# Designing a minibinder for an HTH CENPB-type domain-containing protein from Dothideomycetes

Target sequence: MSPLELALDELKSLEPGEKFNFTATANKYGCDRSTLSKRFRGVQRSREEKHENQRHLNNQQEKSLLQYIDDLCKRGLPPTHHMLQNFAKEICRHPVGKHWPGRFLKRHNYSIFSK

Starting binder sequence: SSEELERRYEELQKQYFRLVIKKIRLEDELANGSENKEELSKRIEKLQKQIDDIMEEMVEVKAEMQ

Folding the sequences together gives this model.
């Protein structure tokens, strides 16, 4: 494995609560600190996007929720993002992130607005 | 009073959410190949009628708040 790949593997194996030290890790394996940092941030973003996109709801649940959102909006009763977060939490029985409502609506090309 | 209408609206919203959550869970069971498909379909239809009734009440309360 290349020095960069060895350094990435060490950063990926850190236990929860451990801090990332890109300078020390890059020096340990003899790779460029900036390249390591950029590569690892790409890995973290992909994991965060994967968790957000693991859809706390399945496809049918998402279609149903979107239909209820549409029904409310057509009647002048648009739900807030906070209400949607609570909706999703109750359906999947675990918390969803504060960005979940926006990503959900964007995934379905839906906008909650009065204009 | 305005405070009573807001309280009623919030309660109706809670009831709406509770019914919708129950319906979505039953729809999930139906989609996952439950052996109780006819029973689940009947319960889903009943919930939809209740959801529709709550929606109409929310519209009426919201209109009075305006």
């Amino acid at each position: 494995m290349s020095p960069l790949e060895l350094a990435l593997d060490e950063l990926k194996s850190l236990e929860p609560g451990e801090k990332f030290n890109f300078t020390a890790t890059a020096n340990k394996y003899g790779c460029d600190r900036s390249t390591l940092s950029k590569r690892f941030r790409g890995v973290q973003r992909s994991r965060e996007e994967k968790h957000e996109n693991q859809r706390h709801l399945n496809n049918q649940q998402e279609k149903s929720l979107l239909q209820y959102i549409d029904d409310l909006c057509k009647r002048g009763l648009p739900p807030t993002h906070h209400m949607l977060q609570n909706f999703a939490k109750e359906i999947c029985r675990h918390p969803v992130g504060k960005h979940w409502p926006g990503r959900f609506l964007k995934r379905h090309n839906y906008s909650i607005f009065s204009k | 009073s305005s405070e009573e209408l807001e309280r009623r609206y919030e309660e109706l919203q809670k009831q709406y959410f509770r019914l919708v959550i129950k319906k979505i869970r039953l729809e999930d069971e139906l989609a996952n190949g439950s052996e109780n498909k006819e029973e689940l379909s009947k319960r889903i239809e009943k919930l939809q009628k209740q959801i529709d009734d709550i929606m109409e009440e929310m519209v009426e309360v919201k209109a009075e708040m305006q």

All structures and binding effects here are computed estimates that only experiments could confirm.

## Design 1

Should Phe17→Ile/Arg25→Lys be avoided?

Result: Not necessarily; predicted binding matches the reference, the best binder so far, which is currently the starting sequence. In the binder's first helix, Ile17 keeps contact with target Phe87 and adds Met83 and Glu90, while Lys25 loses arginine's hydrogen bond to the target Glu90 backbone. These effects may cancel. Neither substitution is kept.

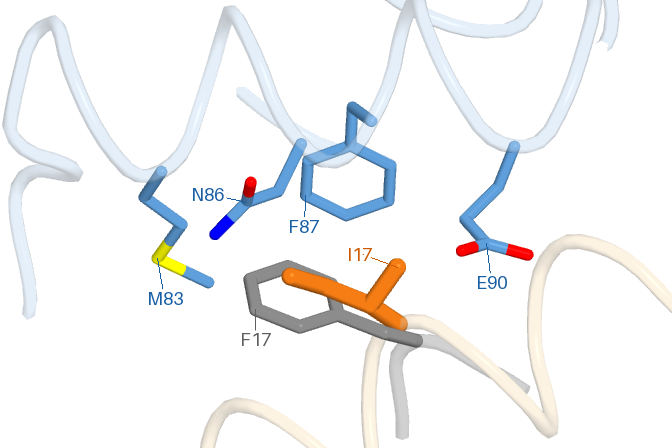
Phe17→Ile near target Met83, Asn86, Phe87 and Glu90, with the old side chain gray, the new one orange and target residues blue. The close-ups each come from a single predicted structure, whose polar contacts are dashed; the discussion ignores those that don't recur across predictions.

## Design 2

If I introduce Val20→Ala/Ile21→Ala/Asp28→Asn, does binding go down?

Result: No, predicted binding rises sharply, and this becomes the reference. Ala20 retains target Tyr68 and gains Phe87; Ala21 retains target Glu90 and gains Phe87 and Ile91. Smaller side chains probably let the first helix settle closer to this largely hydrophobic surface. Asn28 also forms a hydrogen bond to target Asn58, so the credit cannot be divided.

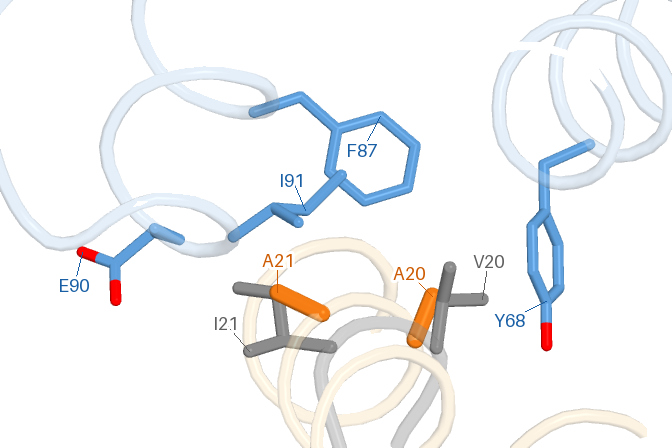
Val20→Ala and Ile21→Ala beside target Tyr68, Phe87, Glu90 and Ile91.

## Design 3

Should I prioritize Ala20→Tyr/Ala21→Pro/Asn28→Val when choosing which binders to make?

Result: No; predicted binding falls steeply, and the binder's placement becomes too uncertain to assign contacts. Plausibly, tyrosine crowds target Tyr68 and Phe87, proline distorts the helix, and valine cannot replace the hydrogen bond to target Asn58.

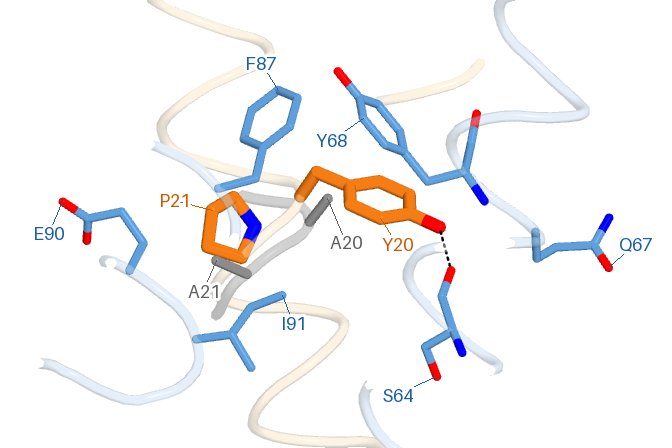
Ala20→Tyr/Ala21→Pro with target Tyr68, Phe87, Glu90 and Ile91.

## Design 4

Should Ile24→Val/Arg25→Met/Met58→Glu be avoided?

Result: Yes, predicted binding drops heavily. The shorter Val24 retains target Gln61 and Ile91 but no longer reaches Ser64, Tyr68 or Phe87, which probably leaves a gap. Met25 gives up the hydrogen bond to the target Glu90 backbone. In the second helix, Glu58 puts a charge against nonpolar target Leu77.

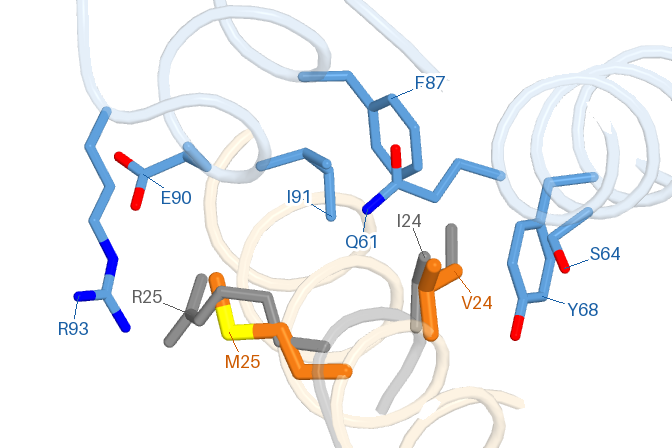
Ile24→Val/Arg25→Met with target Gln61, Ser64, Tyr68, Phe87, Glu90 and Ile91.

## Design 5

If I introduce Ala20→Val/Ala21→Ile/Val59→Glu, does binding go down?

Result: Yes, it is predicted to drop substantially, even though Glu59 forms a salt bridge with target Arg75. With the original bulk restored at 20 and 21, binder residues 21, 24 and 25 all lose target Ile91, suggesting that the helix is propped away.

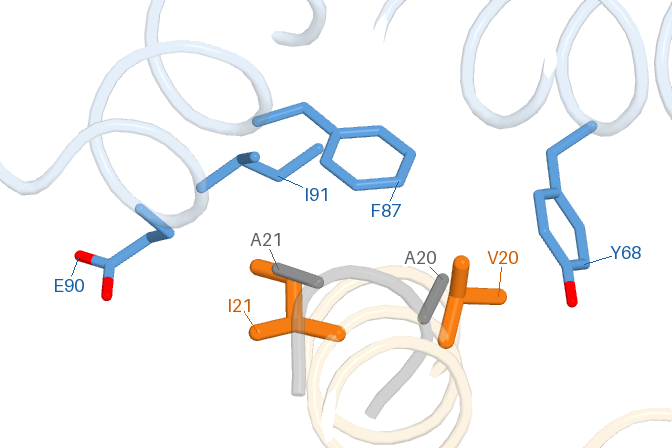
Ala20→Val/Ala21→Ile facing target Tyr68, Phe87, Glu90 and Ile91.

## Design 6

Should I prioritize Ile24→Phe/Gln48→Met?

Result: No, expected binding is much weaker. Phe24 picks up target Gln60 but loses Tyr68 and Phe87, while Met48 gives up only a marginal contact with target Tyr68. Since designs with smaller and larger residues at 24 both suffer, this site seems to suit isoleucine's shape.

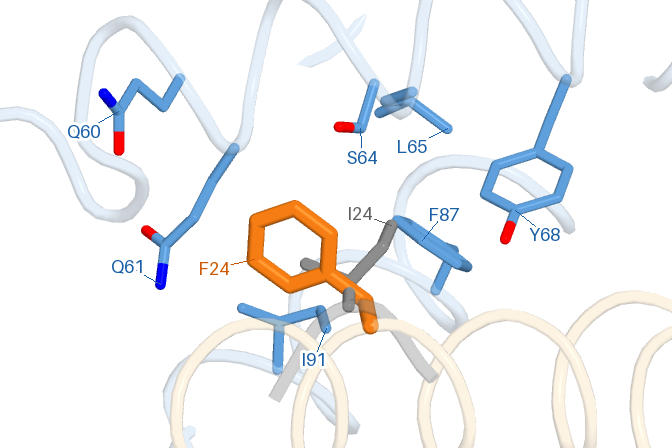
Ile24→Phe among target Gln60, Gln61, Ser64, Tyr68, Phe87 and Ile91.

## Design 7

Should Ala20→Asn/Arg25→Val/Asn28→Ser be avoided?

Result: Yes, modelled binding declines sharply. Asn20 brings a polar amide against target Tyr68 and loses Phe87. Val25 and Ser28 make no lasting contact, so the hydrogen bonds to target Glu90 and Asn58 disappear. Any of these losses could contribute.

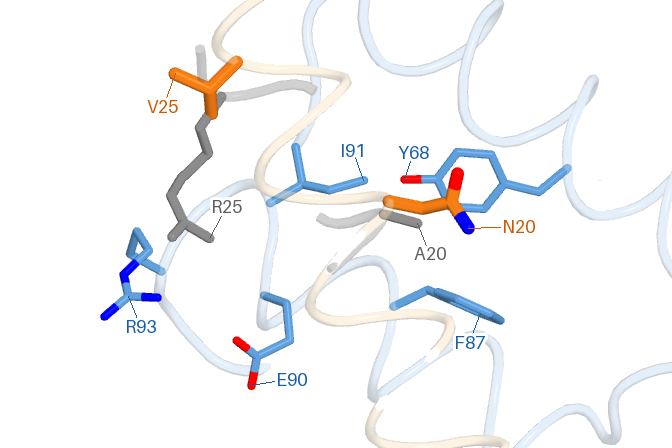
Ala20→Asn and Arg25→Val near target Tyr68, Phe87, Glu90 and Arg93.

## Design 8

If I introduce Gln13→Tyr/Arg25→Phe/Met55→Phe, does binding go down?

Result: No, predicted binding holds steady, and the reference stays. Tyr13 extends beyond target Met83 to Leu72, Leu77 and Pro79, and hydrogen-bonds to the Leu77 backbone. Phe55 preserves methionine's contacts with target Asp71, Leu72 and Arg75. Phe25 rests against target Arg93 but loses Glu90 and Ile91, perhaps offsetting the gains.

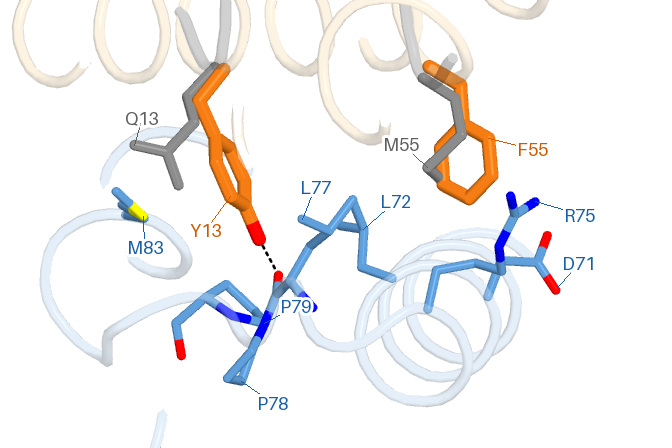
Gln13→Tyr and Met55→Phe with target Asp71, Leu72, Arg75, Leu77, Pro79 and Met83.

## Design 9

Should I prioritize Ala20→Val/Ala21→Val/Arg25→Pro?

Result: No, computed binding is greatly reduced. Val20 retains only target Tyr68 and Val21 only Glu90, while binder Ile24 loses target Gln61, Phe87 and Ile91. Branched side chains again appear to hold the helix off, although Pro25, which loses contact and may kink the backbone, could share the blame.

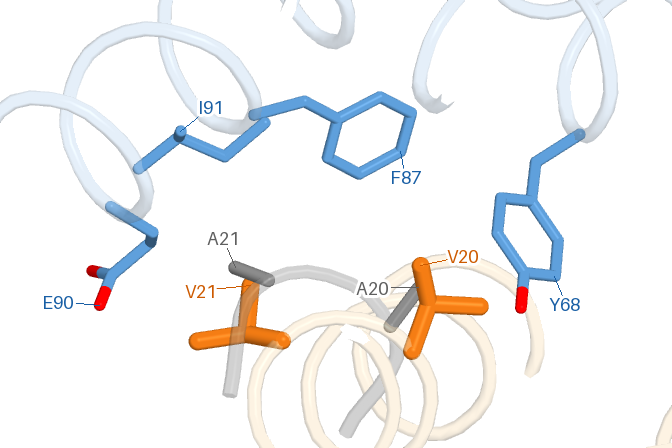
Ala20→Val/Ala21→Val opposite target Tyr68, Phe87, Glu90 and Ile91.

## Design 10

Should Ile51→Gly/Val59→Tyr be avoided?

Result: Yes, the predicted loss of binding is large. Gly51 removes a hydrophobic contact with target Tyr68 and may loosen the second helix. Tyr59 still meets target Arg75, but binder Glu56 loses its salt bridge to that residue, and binder Met55 parts from target Asp71.

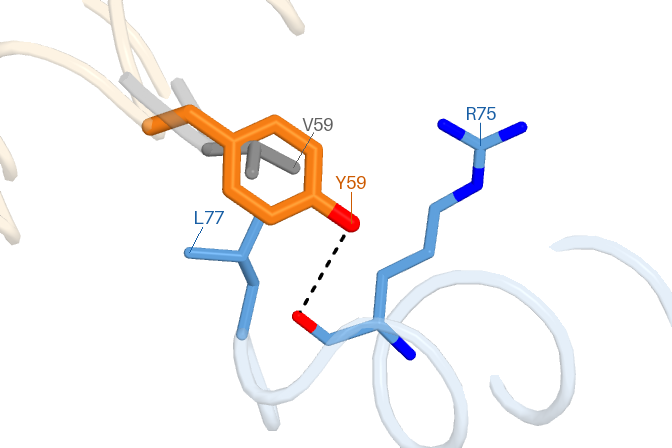
Val59→Tyr next to target Arg75 and Leu77.

## Design 11

If I introduce Phe17→Ile/Arg25→Glu/Met55→Trp, does binding go down?

Result: Yes, predicted binding drops. Ile17 trades target Leu72 for Asn86 and Glu90. Glu25 turns a likely repulsion with target Arg93 into a salt bridge, but loses Glu90 and Ile91. Trp55 exchanges target Asp71 and Leu72 for Leu77, and binder Glu56 loses its salt bridge. The indole may fit poorly, but its effect is not isolated.

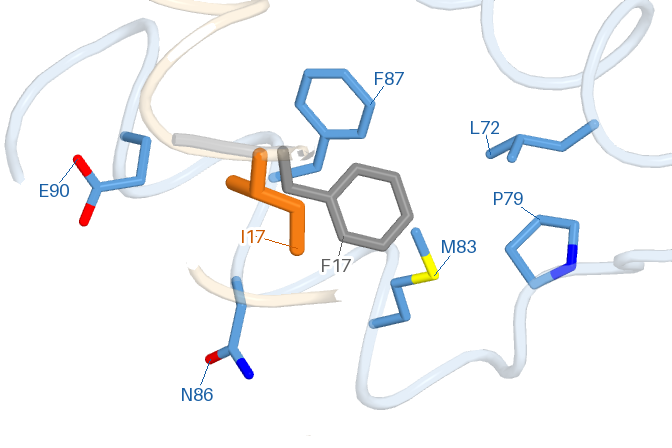
Phe17→Ile with target Leu72, Met83, Asn86, Phe87 and Glu90.

## Design 12

Should I prioritize Phe17→Ile/Lys23→Asp?

Result: Yes, predicted binding rises, and this becomes the reference. Ile17 keeps target Met83 and Phe87 and exchanges Leu72 for Glu90. Asp23, like lysine, hydrogen-bonds to target Tyr68, now necessarily as the acceptor. Binder Tyr16, Ile24 and Asn28 gain target Phe87, Leu65 and Gln61 respectively, while binder Ala21 and Ile24 lose Phe87. The helix seems to reseat, though neither substitution can be credited alone.

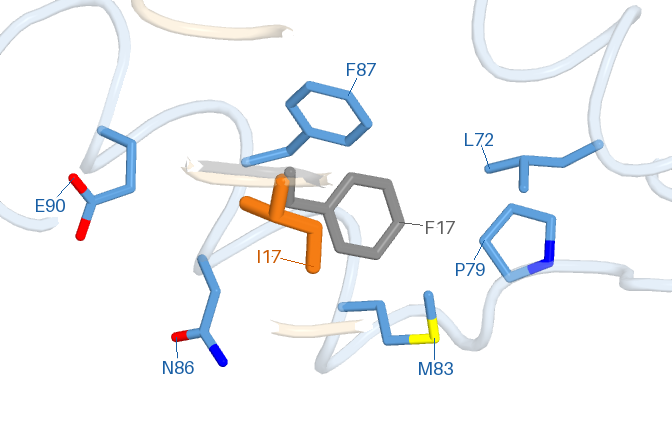
Phe17→Ile alongside target Leu72, Met83, Phe87 and Glu90.

## Design 13

Should Ala31→Asp/Met58→Leu be avoided?

Result: Not necessarily; the pair is predicted to be neutral and is not kept. Binder residue 31 only grazes target Gln60 in either form, and Leu58 makes weaker contact with target Leu77 than methionine does. Both positions appear peripheral.

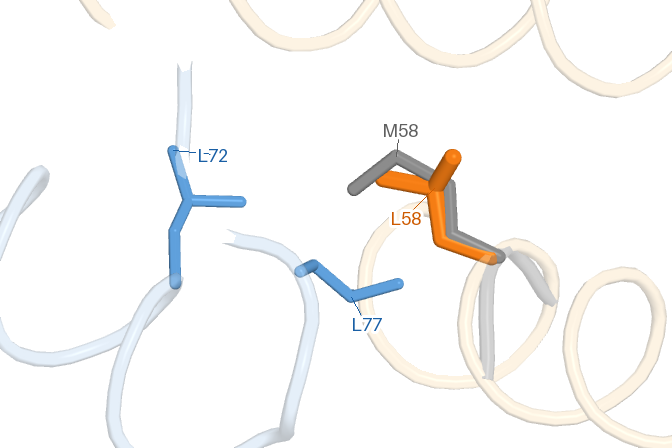
Met58→Leu near target Leu72 and Leu77.

## Design 14

If I introduce Tyr16→Phe/Met55→Ile, does binding go down?

Result: No, expected binding stays level, so the reference stands. Phe16 keeps target Tyr68, Leu72 and Phe87 and adds Met83, suggesting that the ring matters more than the hydroxyl. Ile55 retains target Arg75 but loses Asp71 and Leu72.

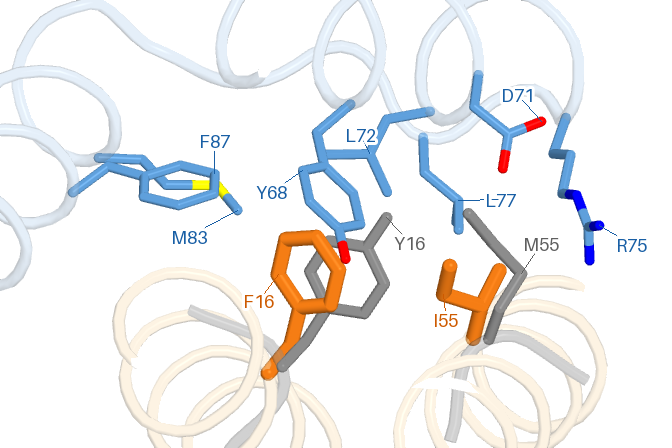
Tyr16→Phe/Met55→Ile with target Tyr68, Asp71, Leu72, Arg75, Met83 and Phe87.

## Design 15

Should I prioritize Arg25→Asn/Glu27→Asp/Lys62→Asn?

Result: There is no particular reason to; predicted binding is essentially unchanged, and none is kept. Asn25 replaces the hydrogen bond to target Glu90 with bonds to Gln61 and the Ile91 backbone, and removes the positive charge near Arg93. Asp27 remains at the fringe by target Gln60, and Asn62 maintains contact with target Leu77.

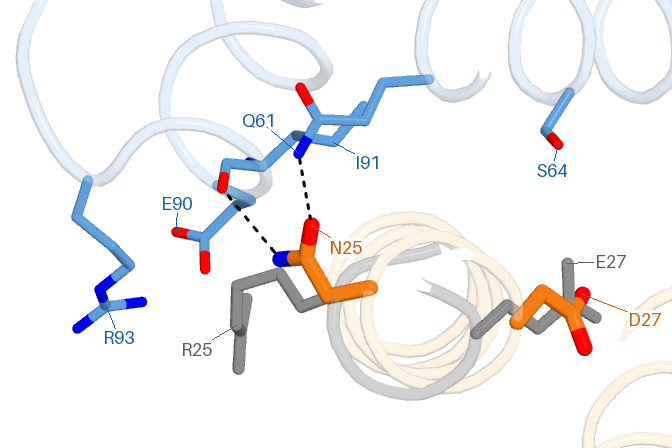
Arg25→Asn/Glu27→Asp near target Gln61, Ser64, Glu90, Ile91 and Arg93.

## Design 16

Should Ile17→Phe/Met55→Ile be avoided?

Result: Yes, predicted binding falls sharply. Phe17 leaves target Glu90 for Leu72 and Pro79, while binder Tyr16 loses target Phe87 and binder Asn28 loses target Gln61, despite some new contacts nearby. Ile55 keeps methionine's contacts and is tolerated in design 14, so the ring at 17 is the likelier cause. The contacts alone do not explain so large a drop.

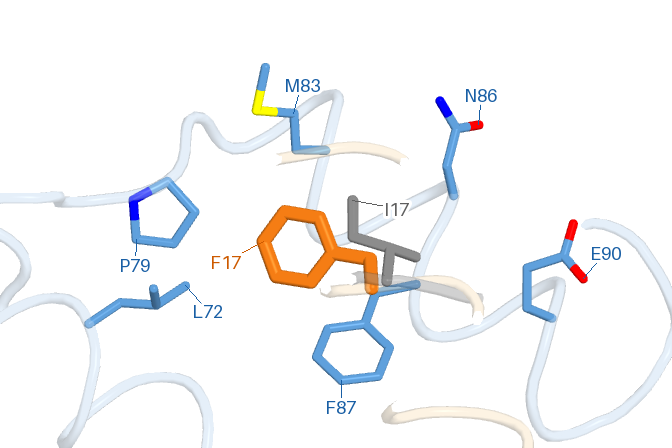
Ile17→Phe among target Leu72, Pro79, Met83, Phe87 and Glu90.

## Design 17

If I introduce Asn28→Glu/Met55→Gln/Lys62→Leu, does binding go down?

Result: No, modelled binding is about the same, and the reference remains. Glu28 hydrogen-bonds to both target Asn58 and Gln61. Gln55 gives up target Leu72 but hydrogen-bonds to Asp71 and Arg75, so polar contacts apparently can replace nonpolar ones here. Leu62 only brushes target Gly76 and Leu77.

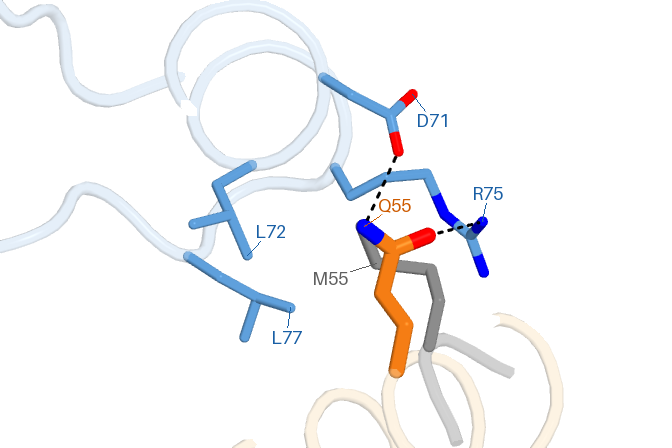
Met55→Gln beside target Asp71, Leu72, Arg75 and Leu77.

## Design 18

Should I prioritize Tyr16→Phe/Glu56→Tyr/Val59→Trp?

Result: Not especially; predicted binding is comparable, and the substitutions are not kept. Phe16 again adds target Met83, and Trp59 moves from target Arg75 to Leu77. Tyr56 loses the salt bridge to target Arg75, but binder Asp52 forms one instead, which may compensate despite its closeness to the like-charged target Asp71.

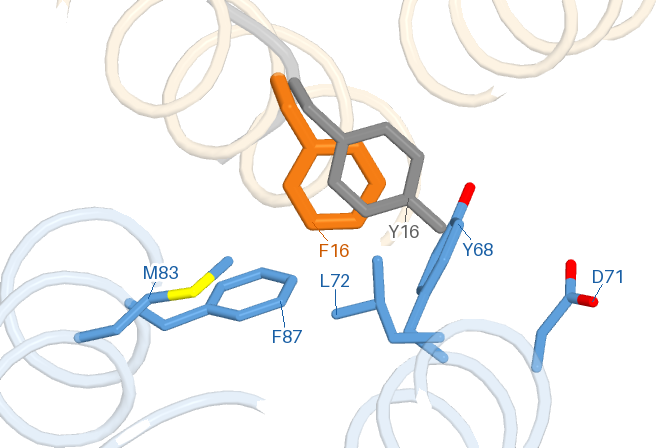
Tyr16→Phe with target Tyr68, Leu72, Met83 and Phe87.

## What the predictions favor

Design 12 is the best overall, carrying Phe17→Ile/Val20→Ala/Ile21→Ala/Lys23→Asp/Asp28→Asn. Its interface is modelled with confidence, and its predicted binding far exceeds that of the starting binder.

Final binder sequence: SSEELERRYEELQKQYIRLAAKDIRLENELANGSENKEELSKRIEKLQKQIDDIMEEMVEVKAEMQ

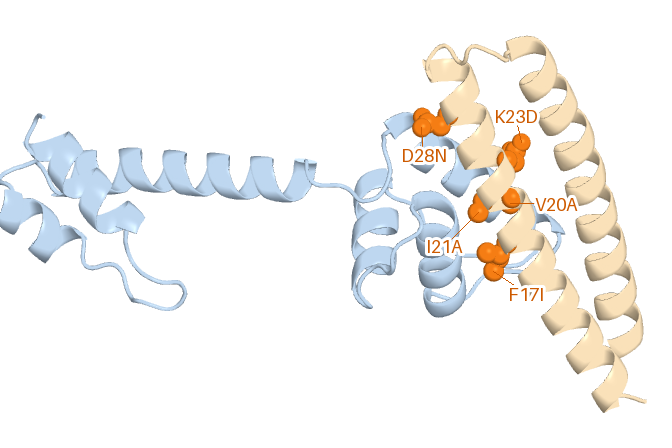
The final complex, with the target pale blue, the binder pale orange and the side chains that differ from the start as orange spheres.

The predictions favor a first helix lying close against target Tyr68, Phe87, Glu90 and Ile91. On the binder, that means an aromatic ring at 16, isoleucine at 17 and 24, and alanine at 20 and 21. Hydrogen-bonding side chains complete the fit: Asp23 for target Tyr68, and asparagine or glutamate at 28 for target Asn58.

On the second helix, the predictions favor keeping Ile51 against target Tyr68 and an acidic side chain within reach of target Arg75. Binder positions 25, 55 and 62 accept varied chemistry, and 27 and 31 appear to matter little.

Because substitutions are tested in groups, the warnings are inferences. The predictions argue against anything larger than alanine at 20 or 21, valine or phenylalanine at 24, a return to phenylalanine at 17, and proline or glycine within the contacting helices. A new salt bridge at the edge does not appear to make up for a poorer fit at the center.